# Reading a nanobody interface on ribosome-binding factor A

One leucine of bacterial ribosome-binding factor A stands out: it lies in a strand and offers its backbone for hydrogen bonds with a binder's own backbone. Around it, the target's helices and loops present a largely hydrophobic surface.

The target sequence: MLAGKRAGRVGDQILKEVADLLMRKVKDPRVQGVTLSGIDLGNDLKMAKVYYSLIGGPAEIQKAQSGLESAKGFIKREVGRSLGLKYLPEILFKYDPSLAQGDHMEKIFEKIKKDEARAGTRSPDRSGQTDLQEPDDE

The starting nanobody: EVQLVESGGRLVRTGGSLRLSCAASGSTSGISQFGWFRQAPGKEREVVALIPSRSSGTWHADFVKGRFTISRDNAKNTVYLQMNSLKPEDTAVYYCAALGIVIKLAYWGQGTQVTVSS

Every structure and every effect on binding described here is computed, not measured. Numbering runs sequentially along each chain, with no antibody scheme.

At the start, Ile101 and Ile103 in the binder's CDR3 pair their backbones with that leucine, target Leu36, while framework Phe37 and Trp108 rest against target Phe109. Each variant makes replacements in the parent, the best binder so far, and is compared with it.

## 1. Positions 55 and 106

What do p.Ser55Asp in CDR2 and p.Ala106Gly in CDR3 do? Predicted affinity falls, and the parent stays. Binder Ser55 only grazes target Gly33, whereas Ala106 lies against target Phe109 and Ile112. Glycine removes that methyl group and may loosen the loop, but the variant cannot be placed reliably, so either replacement could be responsible.

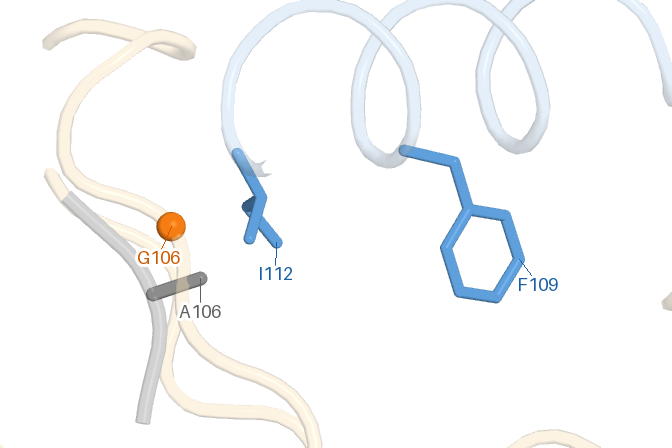
Here p.Ala106Gly appears beside target Phe109 and Ile112, with the old side chain gray, the new residue orange and target residues blue. Here and below, any dashes link polar atoms that lie close in one sampled model; the description keeps to bonds found in a majority of the models.

## 2. Positions 29 and 32

How does CDR1 take p.Ser29Arg with p.Ser32Leu? The result is a predicted loss, so neither is kept. In the parent, Ser29 brushes target Met23 and Ser32 hydrogen-bonds to target Thr35. Leucine has no hydroxyl to offer, a plausible cost, though the new contacts are too uncertain to read.

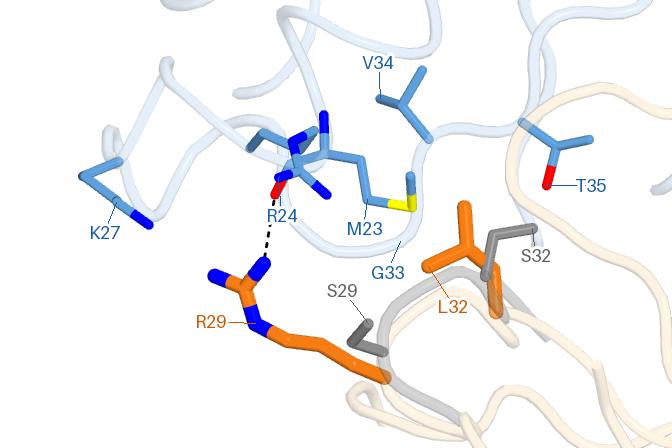
The replacements p.Ser32Leu and p.Ser29Arg are drawn near target Met23, Gly33 and Thr35.

## 3. Positions 55 and 105

What follows from p.Ser55Ala in CDR2 and p.Leu105Lys in CDR3? The modelled interface improves, and both are carried forward. Binder Leu105 scarcely reaches target Ile112, but Lys105 forms a salt bridge with target Glu116. Ala55 stays at the margin, by target Gln32 and Gly33. The new charge pair may contribute, although the binder also loses the salt bridge from its Arg45 to target Glu110, and neither replacement is tested alone.

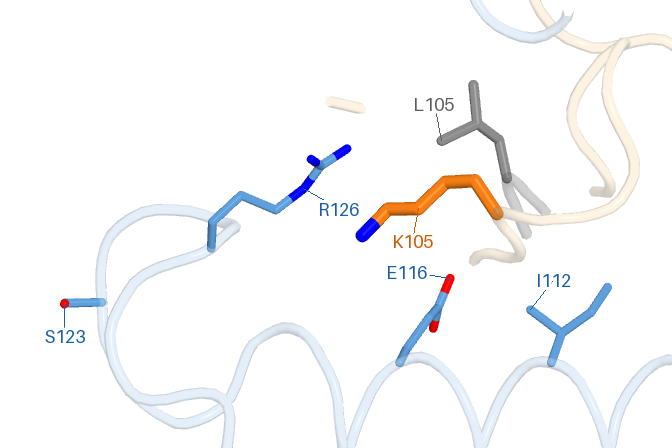
This view shows p.Leu105Lys with target Ile112 and Glu116.

## 4. Positions 54 and 101

Suppose CDR2 receives p.Arg54Ser and CDR3 receives p.Ile101Tyr: what then? Predicted affinity falls sharply, and the variant is dropped. The parent's Arg54 leans on and hydrogen-bonds to target Gln32, while Ile101 nestles among target Ala19, Leu22 and Met23. Serine may be too short and tyrosine too bulky, but there is no trustworthy structure to check.

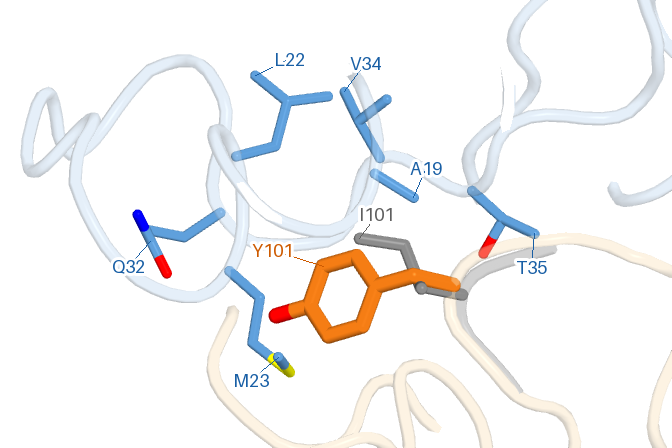
Target Ala19, Leu22 and Met23 are shown around p.Ile101Tyr.

## 5. Positions 54 and 106

What about p.Arg54Gln together with p.Ala106Val? This variant is predicted to bind far more weakly and is set aside. Its position on the target is unresolved. Glutamine can still hydrogen-bond, but may lack the reach that arginine has toward target Gln32. Branched valine may crowd the spot where binder Ala106 meets target Phe109 and Ile112.

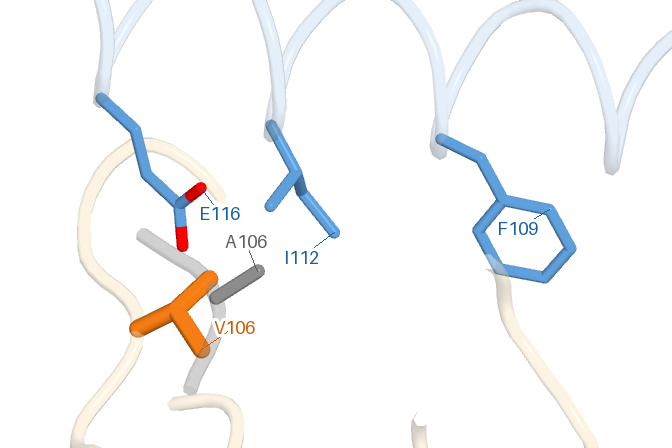
The close-up shows p.Ala106Val with target Phe109, Ile112 and Glu116.

## 6. Positions 33 and 103

Which way do p.Gln33Ile in CDR1 and p.Ile103Leu in CDR3 move the prediction? They bring a large predicted loss, and the parent stands. Binder Gln33 hydrogen-bonds to target Thr35 and the Gly33 backbone, which an isoleucine side chain cannot do. Binder Ile103 pairs with target Leu36, and leucine may favor that extended shape less. Without a dependable model of the complex, the cause remains open.

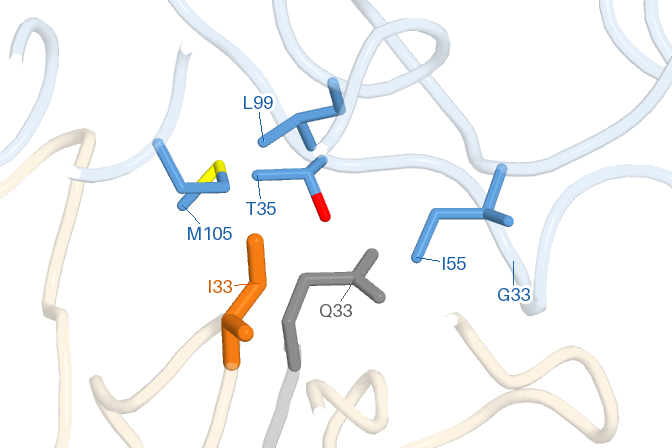
Target Gly33, Thr35, Ile55 and Leu99 accompany p.Gln33Ile.

## 7. Positions 30 and 57

What happens when two glycines acquire side chains, through p.Gly30Ser in CDR1 and p.Gly57Asn in CDR2? Predicted affinity rises, and this becomes the parent. Binder Gly57 has no lasting contact, whereas Asn57 hydrogen-bonds to the backbone of target Ile55. Position 30 skims target Met23 before and after. An amide suits exposed loop backbone, so Asn57 seems the likelier contributor.

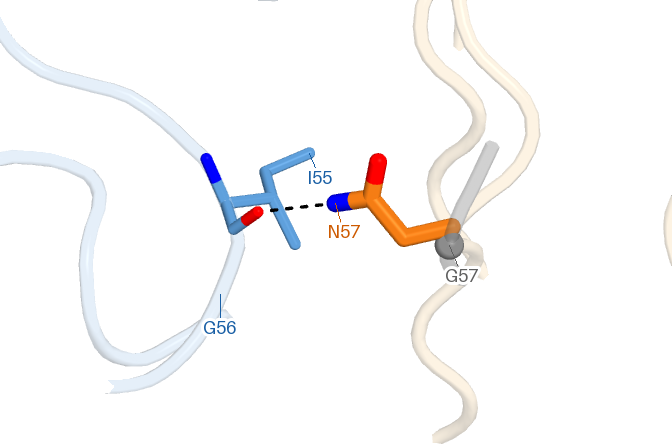
The replacement p.Gly57Asn is shown beside target Ile55 and Gly56.

## 8. Positions 54 and 101

How does the binder fare with p.Arg54Ile and p.Ile101Pro? The modelled interface deteriorates badly, and both are discarded. Isoleucine cannot reproduce arginine's hydrogen bond to target Gln32, and proline lacks a backbone NH and could disturb the pairing with target Leu36. These are inferences from the parent, since the variant settles into no convincing arrangement.

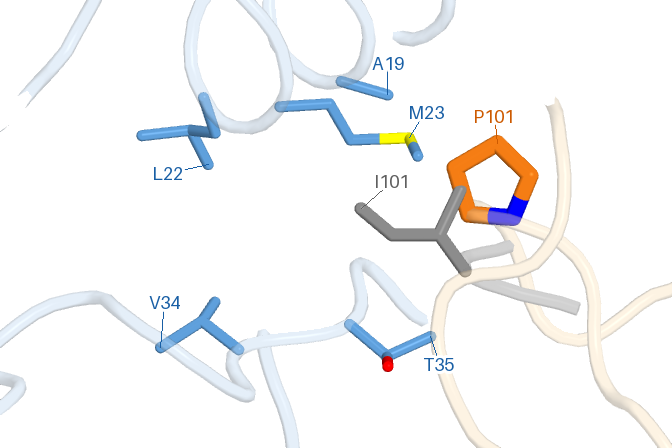
Here p.Ile101Pro is drawn with target Ala19, Leu22 and Met23.

## 9. Positions 33 and 52

What if p.Gln33Ile comes with p.Pro52Ser in CDR2? The pair gives a predicted gain and is kept. Binder Ile33 gives up glutamine's hydrogen bonds, stays against target Ile55 and adds target Leu99, both natural neighbors for a hydrocarbon. Ser52 lightly meets target Gln32, Gly33 and Ile55, where proline has no persistent contact, and binder Arg54 now rests on target Met23. The contrast with variant 6 casts suspicion on Leu103 there, although the parents differ.

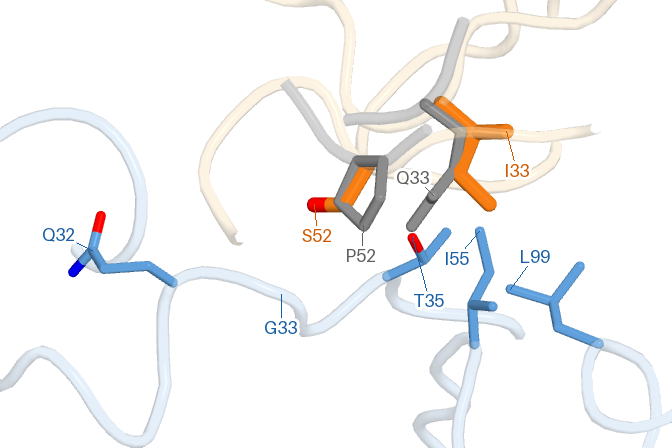
Both p.Gln33Ile and p.Pro52Ser appear with target Gln32, Gly33, Ile55 and Leu99.

## 10. Positions 30 and 106

What do the aromatic rings of p.Ser30Phe and p.Ala106Tyr bring? The variant is predicted to bind more weakly and is not retained. Binder Phe30 lies against target Met23 and Arg24, where serine hardly reaches Met23. Tyr106 keeps alanine's contact with target Ile112 but loses Phe109. With glycine and valine also appearing in predicted losses, position 106 may be sized for a methyl group.

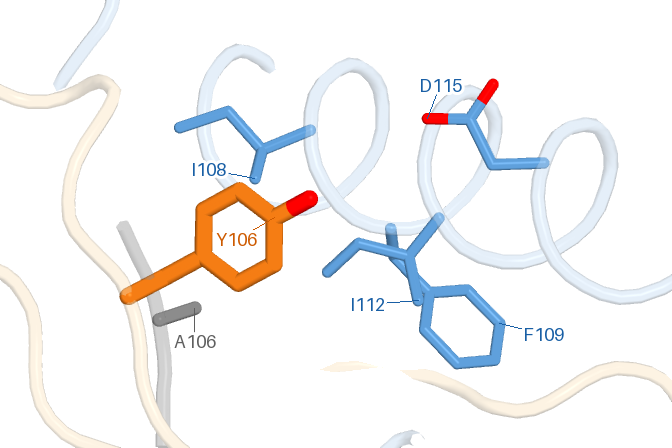
This view places p.Ala106Tyr by target Ile108, Phe109 and Ile112.

## 11. Positions 33 and 103

Where do p.Ile33Gln and p.Ile103Trp lead? Predicted affinity falls, leaving the parent in place. Binder Trp103 preserves the pairing with target Leu36, adds a hydrogen bond to Thr35 and spreads onto target Ser53 and Ile112. Binder Gln33 loses target Leu99 without recovering its earlier hydrogen bonds. That loss or the ring's bulk might be the cost; broader contact evidently does not ensure a predicted gain.

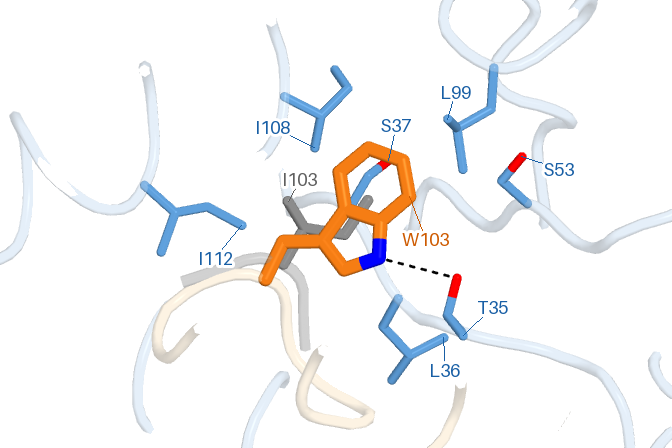
Target Thr35, Leu36, Ser53, Leu99 and Ile112 are drawn around p.Ile103Trp.

## 12. Positions 100 and 102

How does CDR3 respond to p.Gly100Pro and p.Val102Pro? The binder is predicted to bind more tightly, and both prolines stay. Pro102 keeps valine's contact with target Leu15 and adds Leu36, while position 100 still only grazes target Thr35. The binder shifts: its Phe37 and Val47 gain target Met105, and its Ala97 and Leu99 leave target Phe109. Proline restricts the backbone, so the pair may hold the loop in a suitable shape.

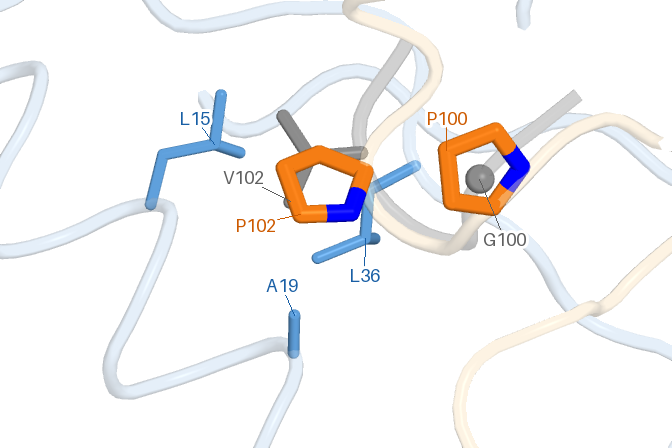
The replacements p.Val102Pro and p.Gly100Pro are shown with target Leu15, Ala19 and Leu36.

## 13. Positions 31 and 105

What should we expect of p.Ile31Tyr in CDR1 and p.Lys105Met? A large predicted loss follows, and neither is adopted. In the parent, Ile31 just brushes target Met23, and Lys105 now only skims target Ile112 and Glu116. Losing positive charge near that glutamate could matter, but such faint contacts explain little, and the variant's placement is unreliable.

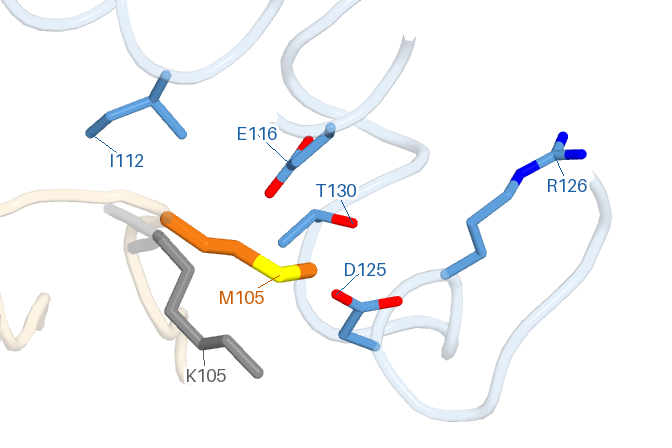
With the variant laid onto the parent's pose, p.Lys105Met appears near target Ile112 and Glu116.

## 14. Positions 52 and 58

What comes of p.Ser52Thr and p.Thr58Ile, both in CDR2? The modelled interface deteriorates steeply, so the parent remains. Before and after, binder position 52 lightly touches target Gly33 and Ile55, and position 58 grazes that same isoleucine. Binder Leu99 even regains target Phe109. The contacts do not explain this result.

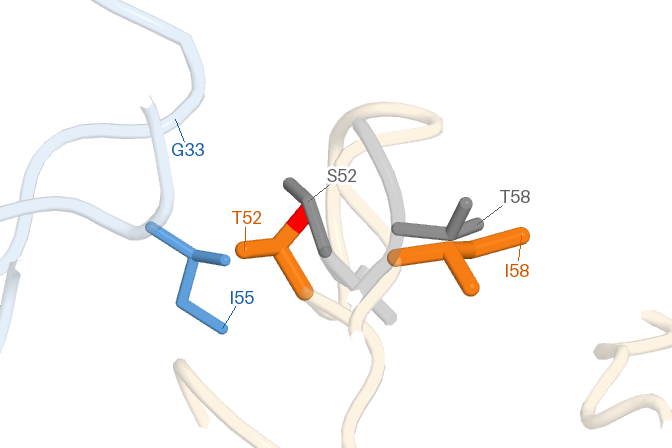
Target Gly33 and Ile55 are drawn with p.Ser52Thr and p.Thr58Ile.

## 15. Positions 29 and 55

What is the effect of p.Ser29Leu with p.Ala55Gly? Predicted affinity falls a long way, and both are rejected. Binder Leu29 adds only a glancing touch on target Asp20 to serine's on Met23, while Gly55 loses alanine's light contact with target Gln32 and Gly33. The binder shifts, taking its Phe37 and Val47 off target Met105, which may account for part of the loss.

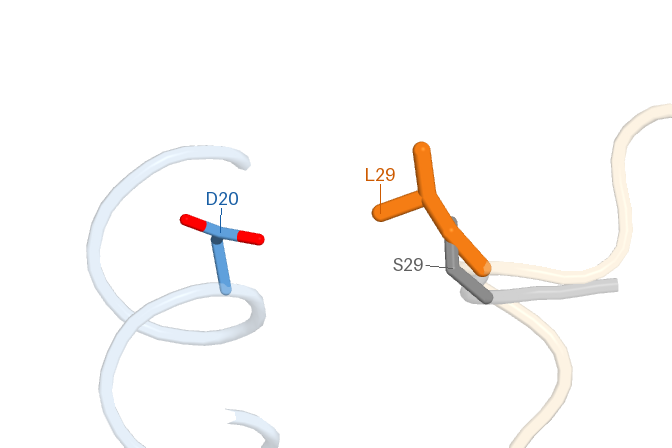
With the old binder laid onto the new pose, p.Ser29Leu is shown near target Asp20.

## What does this target want?

Variant 12 is the best design overall, with a confidently modelled interface and a large predicted gain over the start. It carries p.Gly30Ser, p.Gln33Ile, p.Pro52Ser, p.Ser55Ala, p.Gly57Asn, p.Gly100Pro, p.Val102Pro and p.Leu105Lys.

Its sequence: EVQLVESGGRLVRTGGSLRLSCAASGSTSSISIFGWFRQAPGKEREVVALISSRASNTWHADFVKGRFTISRDNAKNTVYLQMNSLKPEDTAVYYCAALPIPIKKAYWGQGTQVTVSS

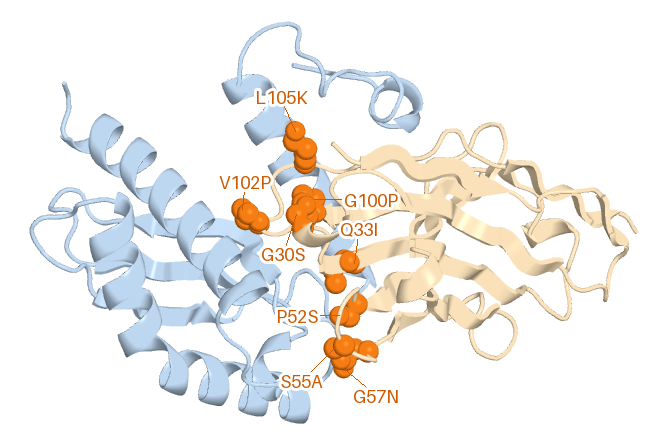
The whole final complex shows the target in pale blue, the binder in pale orange and side chains that differ from the start as orange spheres.

The predictions favor a hydrophobic, probably stiff CDR3 along the target's strand. Binder Ile101 covers target Ala19 and Met23, Pro102 meets target Leu15, and Ile103 maintains the backbone pairing with target Leu36. Beside them, binder Lys104 forms a salt bridge with target Asp115. The binder's nonpolar Phe37, Val47, Leu50 and Trp108 together cover target Met105 and Phe109, while its Ile33 lies against target Ile55 and Leu99.

Around this core, the predictions favor hydrogen-bonding side chains: binder Ser32 for target Thr35, Asn57 for the backbone of target Ile55, and the long Arg54 for the backbone of target Leu22, Gln32 and Val34.

They disfavor variants that replace binder Arg54, Ile101, Ile103 or Ala106, or that put bulky residues at positions 29 to 32. Even the binder's lightly engaged Ser52, Ala55, Thr58 and Lys105 deserve caution. Because every replacement comes with a partner, each of these preferences is an inference from pairs.